Engineer: The target is a pentapeptide repeat-containing protein from an unclassified Okeania, possibly just one domain: MADKSIKSGTSKASNFVTGSVGGNVTASINKLPDSSEPNKPGIKEALTQLQKAIEADSNLTQKYKEKALKQLQSLAEAGKNPQGNQEIAEKAIIFLKGLFTGIPKTAKLIEQWEKLLPAIASFFGFEN

The starting design is a 63-residue minibinder: SPKREELIRRFNRLIEKINNAGRMSKEEVLELKDESYDFGMEAAQSGLPEDFFDRIQDALARQ

This is the structural model for those sequences.
């Protein structure tokens, strides 16, 4: 199917190549600020790394990979106003934490999740 | 709470299934994975301690 859509990017089926959940996540993440601290990943970098880890994971079936990416998109959108959207961000983080429980601790995705979560939580003002 | 006790029972059953996954058919293993994902999401929403999640992940890593 052609990957060009004349309408706004609301059509899911016609965007098989570029309109996947992953493409929507990337767009949302790219609107977030870059890191201001030289030795720490910012929110944009952290969510980008998490997206890549989810997409590359071999444990999640496509159904659950899409669920994870949808929550990551919610988290990225919440990042536009991190202090105002803490509840939305918390719900997305809780969902991801729970979903990732089913993935072996040796998986790269879990390693990345544990590494990136502190920066994500700090950005939203959780647990300083 | 009744919900927390139910989740703990599901946790114990889930761990038992994971430890016996080598005796399962391909279809049963796929259902077990779905069960693990669903348990994790529900348990996290109910606030179960992090130890439950670590133990499931460790068990899955051994399979």
């Amino acid at each position: 199917m052609a990957d060009k859509s004349i309408k706004s990017g609301t059509s899911k089926a016609s965007n098989f190549v570029t309109g996947s959940v992953g493409g929507n996540v990337t767009a949302s993440i790219n609107k977030l600020p870059d890191s201001s601290e030289p030795n720490k990943p910012g929110i944009k970098e952290a969510l980008t790394q998490l997206q890549k880890a989810i997409e590359a994971d071999s444990n999640l079936t496509q159904k659950y990979k899409e669920k994870a990416l949808k929550q990551l998109q919610s988290l990225a959108e919440a990042g536009k106003n991190p202090q105002g959207n803490q509840e939305i961000a918390e719900k997305a983080i809780i969902f991801l934490k729970g979903l990732f429980t089913g993935i072996p601790k040796t998986a790269k995705l879990i390693e990345q999740w544990e590494k990136l979560l502190p920066a994500i939580a700090s950005f939203f003002g959780f647990e300083n | 709470s009744p919900k927390r006790e139910e989740l703990i029972r599901r946790f114990n059953r889930l761990i038992e299934k994971i430890n016996n996954a080598g005796r399962m058919s391909k279809e049963e293993v796929l259902e077990l994975k779905d069960e693990s994902y669903d348990f994790g999401m529900e348990a996290a929403q109910s606030g179960l301690p992090e130890d439950f999640f670590d133990r499931i992940q460790d068990a899955l890593a051994r399979q």

Where do they meet?

Analyst: The structures and binding outcomes here are all computed predictions, not measurements. Binder helix 2 lies against the target's Tyr64 and a nonpolar helical patch of Ile94, Phe95 and Leu99, with binder Tyr37 also reaching the target loop at Asn59. Binder helix 3 meets target residues Phe100 to Lys105, where a helix runs into a loop.

Engineer: Call the best design so far the parent. The first candidate is p.Ala44Phe, replacing a helix 2 alanine that rests against target Ile94. Would it bind more weakly or more strongly?

Analyst: More weakly, the prediction says. No reliable bound arrangement emerges, perhaps because the ring needs much more room than a methyl group.

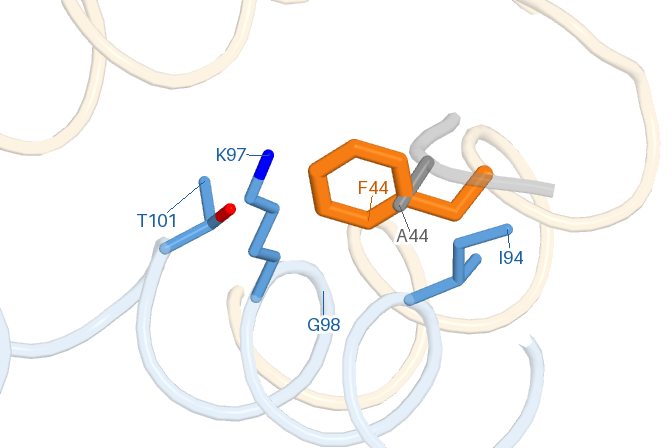
Binder p.Ala44Phe, with the old side chain gray, the new one orange, and target Ile94, Lys97, Gly98 and Thr101 blue. In every panel, a dashed line is a polar contact in that particular model; the text follows the consensus of the predictions, so the two can differ.

Engineer: Binder Gly40, in helix 2, grazes target Gly98, Leu99 and Thr101. Does p.Gly40Gln gain or lose affinity?

Analyst: It loses a great deal of predicted affinity, and its placement is uncertain. Having no side chain probably lets glycine bring the two helices close.

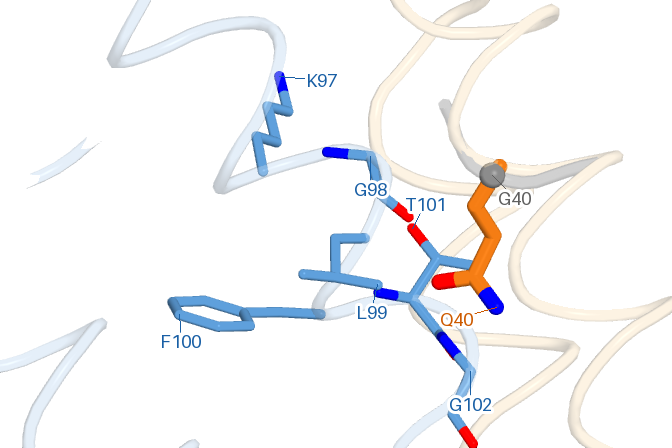
Binder p.Gly40Gln, laid onto the parent's pose beside target Lys97 through Gly102.

Engineer: With p.Ala44Tyr replacing the methyl against target Ile94, would the binder hold on more firmly?

Analyst: No, less firmly in the model, with no dependable pose. Tyrosine probably crowds the site as phenylalanine would.

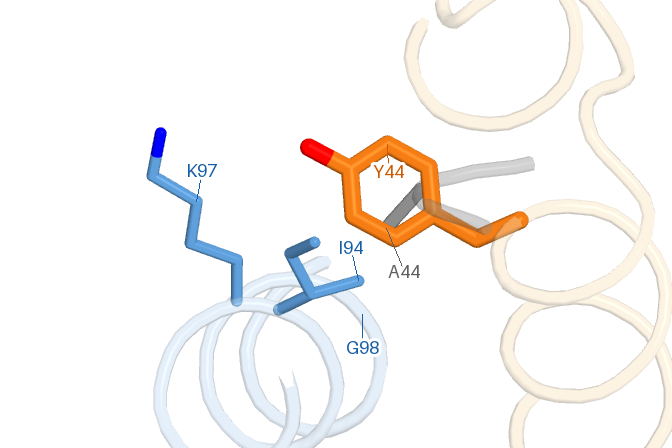
Binder p.Ala44Tyr near target Ile94, Lys97 and Gly98.

Engineer: Tell me plainly whether p.Ala44Gln, at that same contact with target Ile94, helps or harms.

Analyst: It harms predicted binding, and the docking is unsettled. Even a flexible side chain may be too long here.

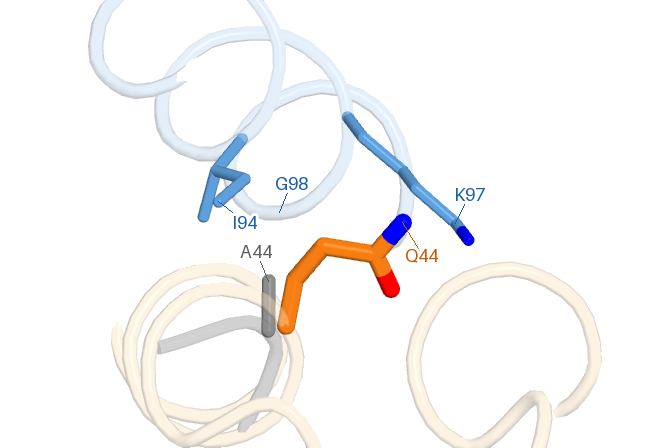
Binder p.Ala44Gln on the parent's pose, with target Ile94, Lys97 and Gly98.

Engineer: Would p.Ala44Asp, again changing the alanine on target Ile94, bind more weakly or more strongly?

Analyst: Weaker binding is predicted, without a trustworthy pose. Burying a charge against isoleucine would likely cost aspartate its favorable contacts with water.

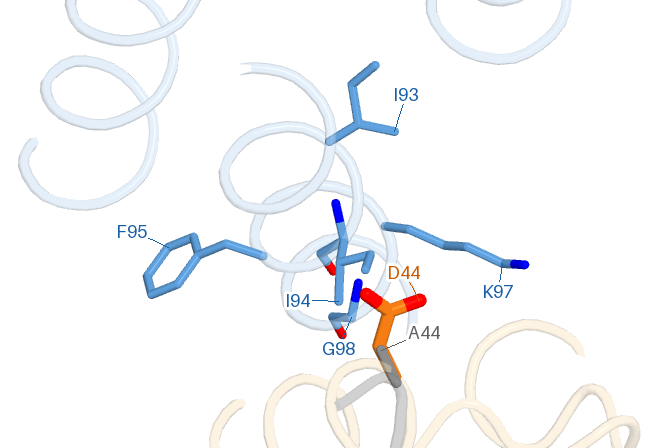
Binder p.Ala44Asp on the parent's pose, near target Ile94, Phe95, Lys97 and Gly98.

Engineer: Binder Asp58, in helix 3, only brushes target Lys105. Does p.Asp58Trp gain or lose affinity?

Analyst: It loses predicted affinity. The complex is too uncertain for its contacts to explain why.

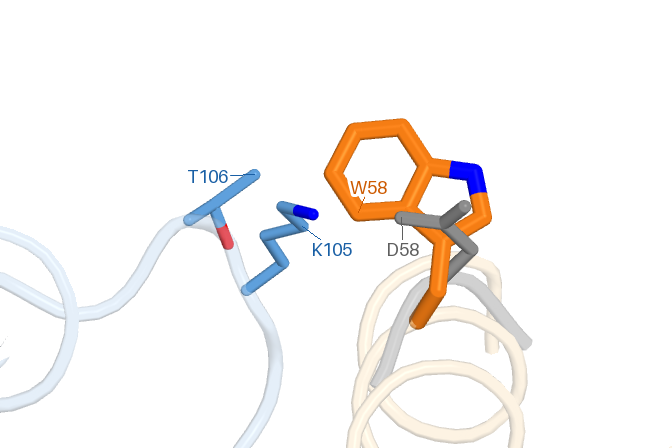
Binder p.Asp58Trp on the parent's pose, beside target Lys105 and Thr106.

Engineer: Binder Phe53, in helix 3, leans on target Thr101. Would p.Phe53Lys hold on more firmly?

Analyst: Yes, more firmly by prediction, so it becomes the parent. Lysine still meets Thr101, while binder Met41 picks up target Gly98 and binder Asp38 loses its hydrogen bond to target Tyr64. Lysine may suit a partly exposed position, offering a nonpolar stem and a charged tip.

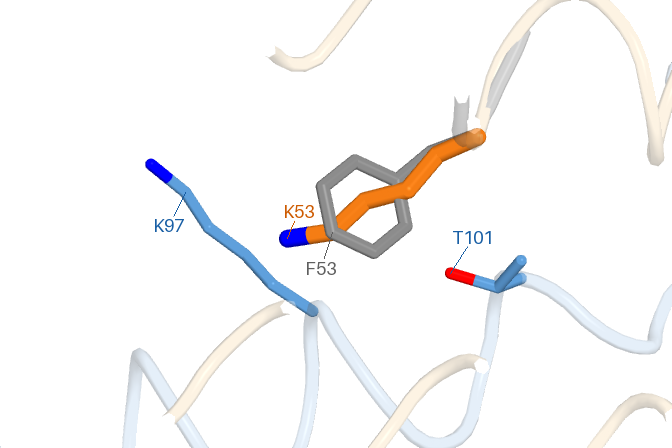
Binder p.Phe53Lys with target Lys97 and Thr101.

Engineer: Binder Met41, in helix 2, now touches target Phe95 and Gly98. Does p.Met41Ile help or harm?

Analyst: It helps predicted binding greatly and is carried forward. Isoleucine sits against target Phe95 and Leu99. Target Thr61 gains a contact with binder Lys33 and hydrogen bonds from binder Asp34 and Tyr37, the latter to its backbone. The shorter, less flexible side chain may seat the whole helix better.

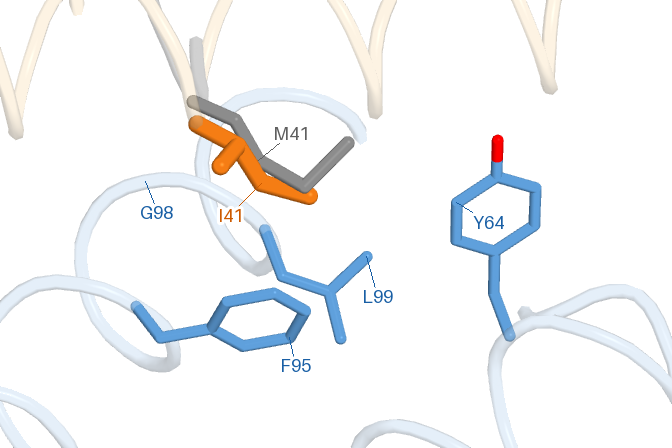
Binder p.Met41Ile among target Tyr64, Phe95, Gly98 and Leu99.

Engineer: Binder Gln57, in helix 3, hydrogen-bonds to the target backbone at Phe100 and Ile103 and touches Thr101 and Lys105. Would p.Gln57Tyr bind more weakly or more strongly?

Analyst: Far more weakly, as modelled. Tyrosine lies along target Ile103, Pro104 and Lys105, bonding to the Lys105 backbone. But glutamine's bonds vanish, as do those from binder Lys33 and Tyr37 to target Asn59 and Thr61, respectively. The ring may shift the binder.

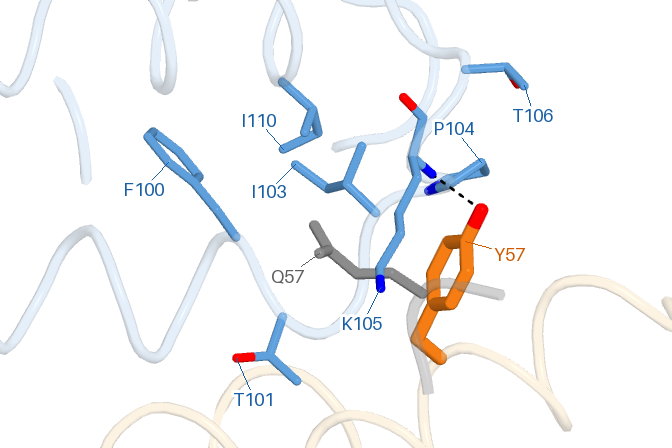
Binder p.Gln57Tyr near target Phe100, Thr101 and Ile103 through Thr106.

Engineer: Binder Leu48 sits in a loop with no lasting target contact. Does p.Leu48Tyr gain or lose affinity?

Analyst: It gains a lot of predicted affinity and joins the parent. Tyrosine makes no lasting contact either. Binder Ala44 regains target Ile94, and binder Gln57 loses its bond to target Ile103. That hardly explains the size of the gain, which may come from a steadier binder loop.

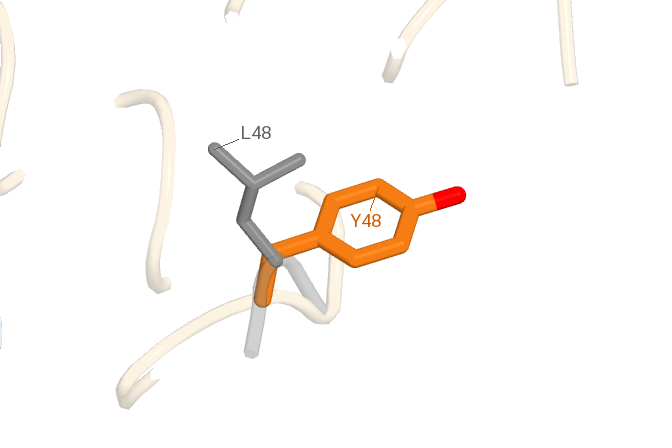
Binder p.Leu48Tyr, with no target residue close enough to draw.

Engineer: Binder Leu60, in helix 3, covers target Gly102, Ile103 and Pro104. Would p.Leu60Met hold on more firmly?

Analyst: No, the predicted hold is far looser. Methionine only skims Gly102 and Pro104. Binder Asp34 adds contact with target Thr61, but binder Tyr37 and Gln57 lose bonds to the target backbone at Thr61 and Lys105. Leucine's branched shape probably fits this turn better.

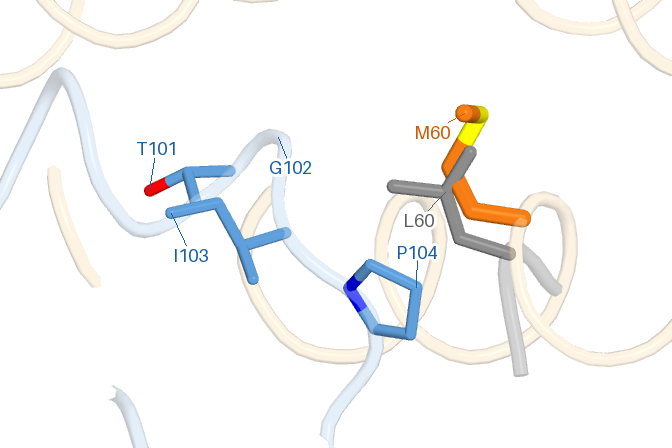
Binder p.Leu60Met beside target Thr101 through Pro104.

Engineer: Binder Gln57 now bonds to the backbone of target Phe100, touches Thr101 and Lys105, and shares a backbone-to-backbone bond with Lys105. Does p.Gln57Leu help or harm?

Analyst: It harms predicted binding severely. Leucine meets target Gly102 and Ile103 but keeps neither bond, and binder Lys33 and Tyr37 let go of target Thr61. Nonpolar contact apparently cannot replace the amide.

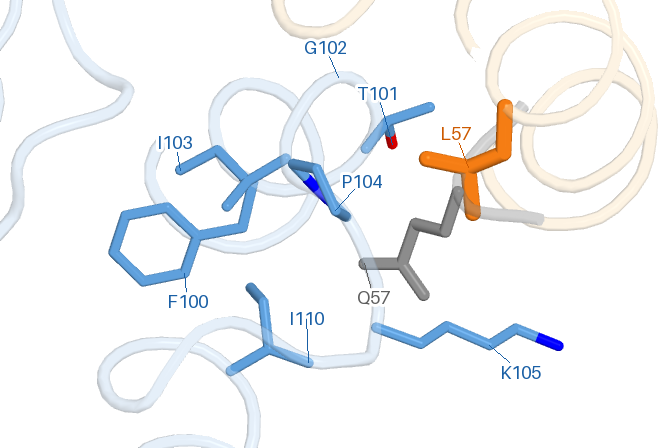
Binder p.Gln57Leu with target Phe100 through Lys105 and Ile110.

Engineer: Binder Ala44 rests on target Ile94 in this parent too. Would p.Ala44Thr bind more weakly or more strongly?

Analyst: More weakly, in the prediction. Threonine keeps Ile94 and adds target Gly98, but even this modest bulk may be too much, and threonine favors helices less than alanine does.

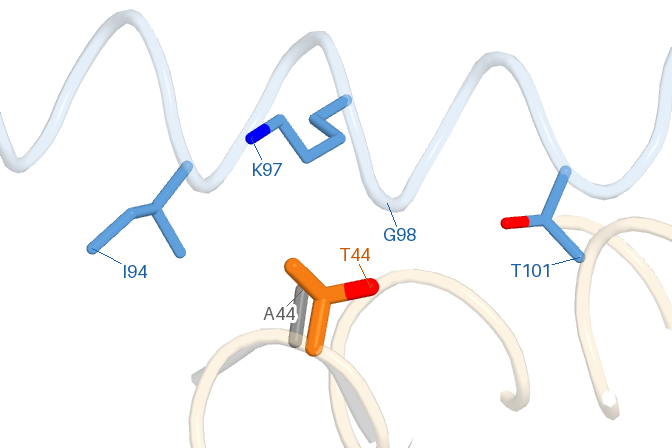
Binder p.Ala44Thr near target Ile94, Lys97, Gly98 and Thr101.

Engineer: Binder Pro49, in the loop, lightly touches target Lys97 and Thr101. Does p.Pro49Tyr gain or lose affinity?

Analyst: Predicted affinity drops sharply. Tyrosine lies against Lys97 and binder Gln45 reaches target Ile94, but binder Gln57 loses its backbone bond with target Lys105. Proline's rigidity may help position helix 3.

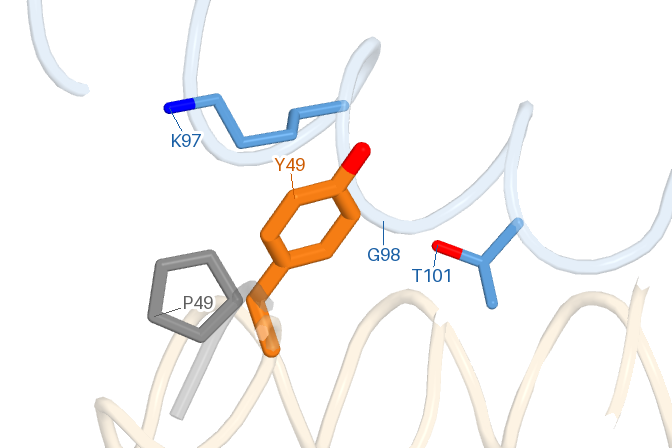
Binder p.Pro49Tyr with target Lys97, Gly98 and Thr101.

Engineer: Next along the binder loop, Glu50 just reaches target Lys97. Would p.Glu50Tyr hold on more firmly?

Analyst: No, it is expected to hold less firmly. Tyrosine finds no consistent target contact, and a loose attraction between glutamate and lysine may be lost.

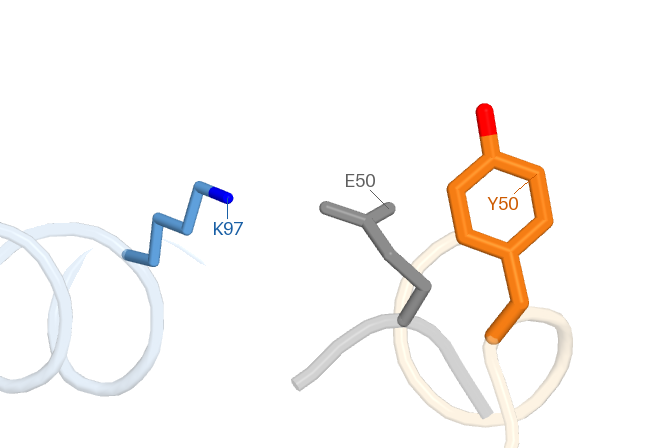
Binder p.Glu50Tyr near target Lys97.

Engineer: Does p.Gln57Phe help or harm, replacing the glutamine that bonds to target Phe100 and Lys105 and touches Thr101?

Analyst: It does great harm to modelled binding. The ring rests only on target Pro104. Binder Tyr37 loses its bond to target Thr61, while binder Ala44 and Ile56 leave target Ile94 and Thr101. Without the amide as an anchor, the binder seems to slip.

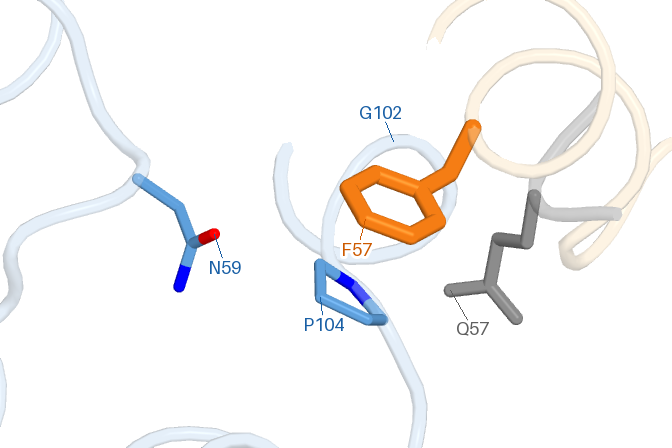
Binder p.Gln57Phe, with the parent laid onto the new pose, near target Asn59, Gly102 and Pro104.

Engineer: Binder Leu30, in helix 2, grazes target Thr61. Would p.Leu30Gln bind more weakly or more strongly?

Analyst: Far more weakly, by prediction. Glutamine settles against Thr61, and binder Gln57 recovers its bond to target Ile103. However, binder Lys33 loses target Asn59 and Thr61, and binder Asp34 loses its Thr61 bond. Leucine may help keep those neighbors in place.

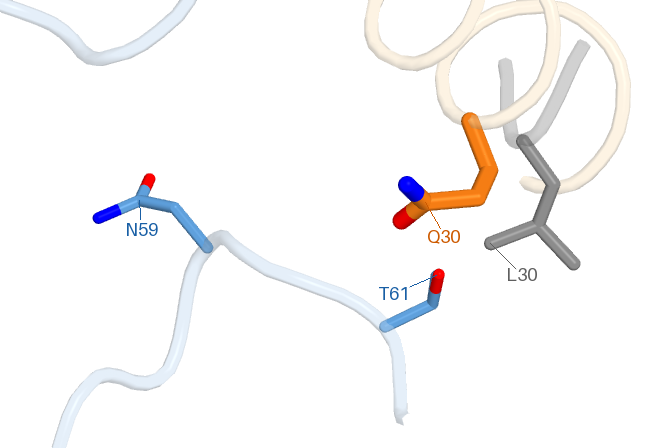
Binder p.Leu30Gln beside target Asn59 and Thr61.

Engineer: Binder Lys53 now only brushes target Thr101 and Glu114. Does the reverse substitution, p.Lys53Phe, gain or lose affinity?

Analyst: It loses heavily in predicted affinity. Phenylalanine presses on Thr101, but binder Tyr37 loses its bond to target Thr61. Lysine is favored in both backgrounds, possibly helped by the negative charge of Glu114.

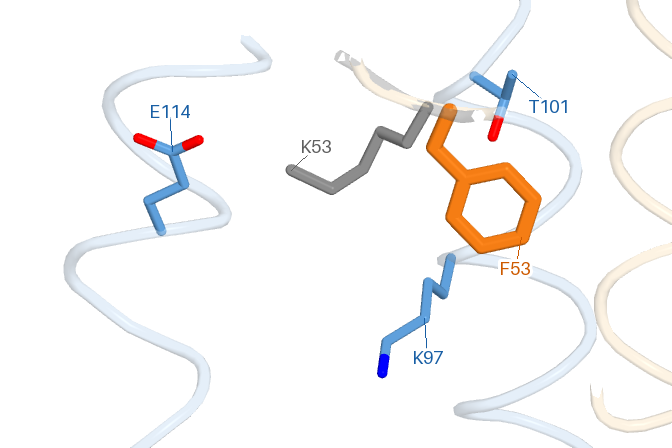
Binder p.Lys53Phe with target Lys97, Thr101 and Glu114.

Engineer: Which candidate is best overall?

Analyst: The one carrying p.Met41Ile + p.Leu48Tyr + p.Phe53Lys, predicted to bind far better than the start: SPKREELIRRFNRLIEKINNAGRMSKEEVLELKDESYDFGIEAAQSGYPEDFKDRIQDALARQ

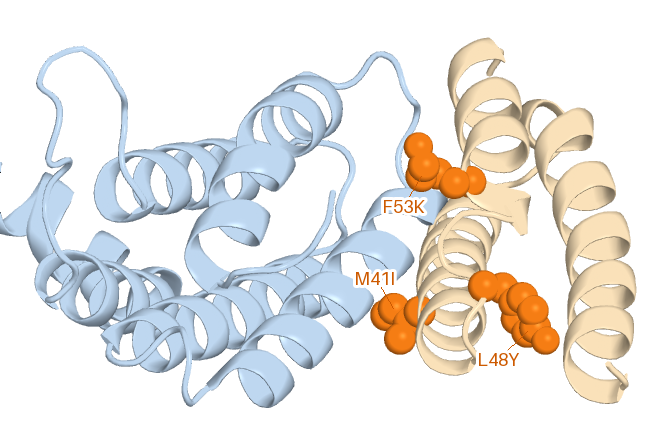
The final complex, with the target pale blue, the binder pale orange, and side chains that differ from the start as orange spheres.

Engineer: What does this target want from a binder?

Analyst: The predictions favor close nonpolar packing together with hydrogen bonds to the target's backbone. On binder helix 2, Ile41 fits target Tyr64, Phe95 and Leu99, while Tyr37 combines broad ring contact with bonds to target Asn59 and Thr61. Binder Lys33, Asp34 and Asp38 add bonds to target Asn59, Thr61 and Tyr64, respectively, though no candidate changes these three or Tyr37. On helix 3, they favor Gln57's amide at the backbone of target Phe100 and branched Leu60 over target Gly102 to Pro104, with Ile56 resting on target Thr101.

Elsewhere on the binder, they favor tiny residues at 40 and 44, lysine at 53, and Leu30, Tyr48, Pro49, Glu50 and Asp58, despite little direct contact from those five. They disfavor added bulk at 40 or 44, aromatic or nonpolar replacements at 57, and substitutions that gain one local contact while loosening the hold on the target's Asn59 to Thr61 loop.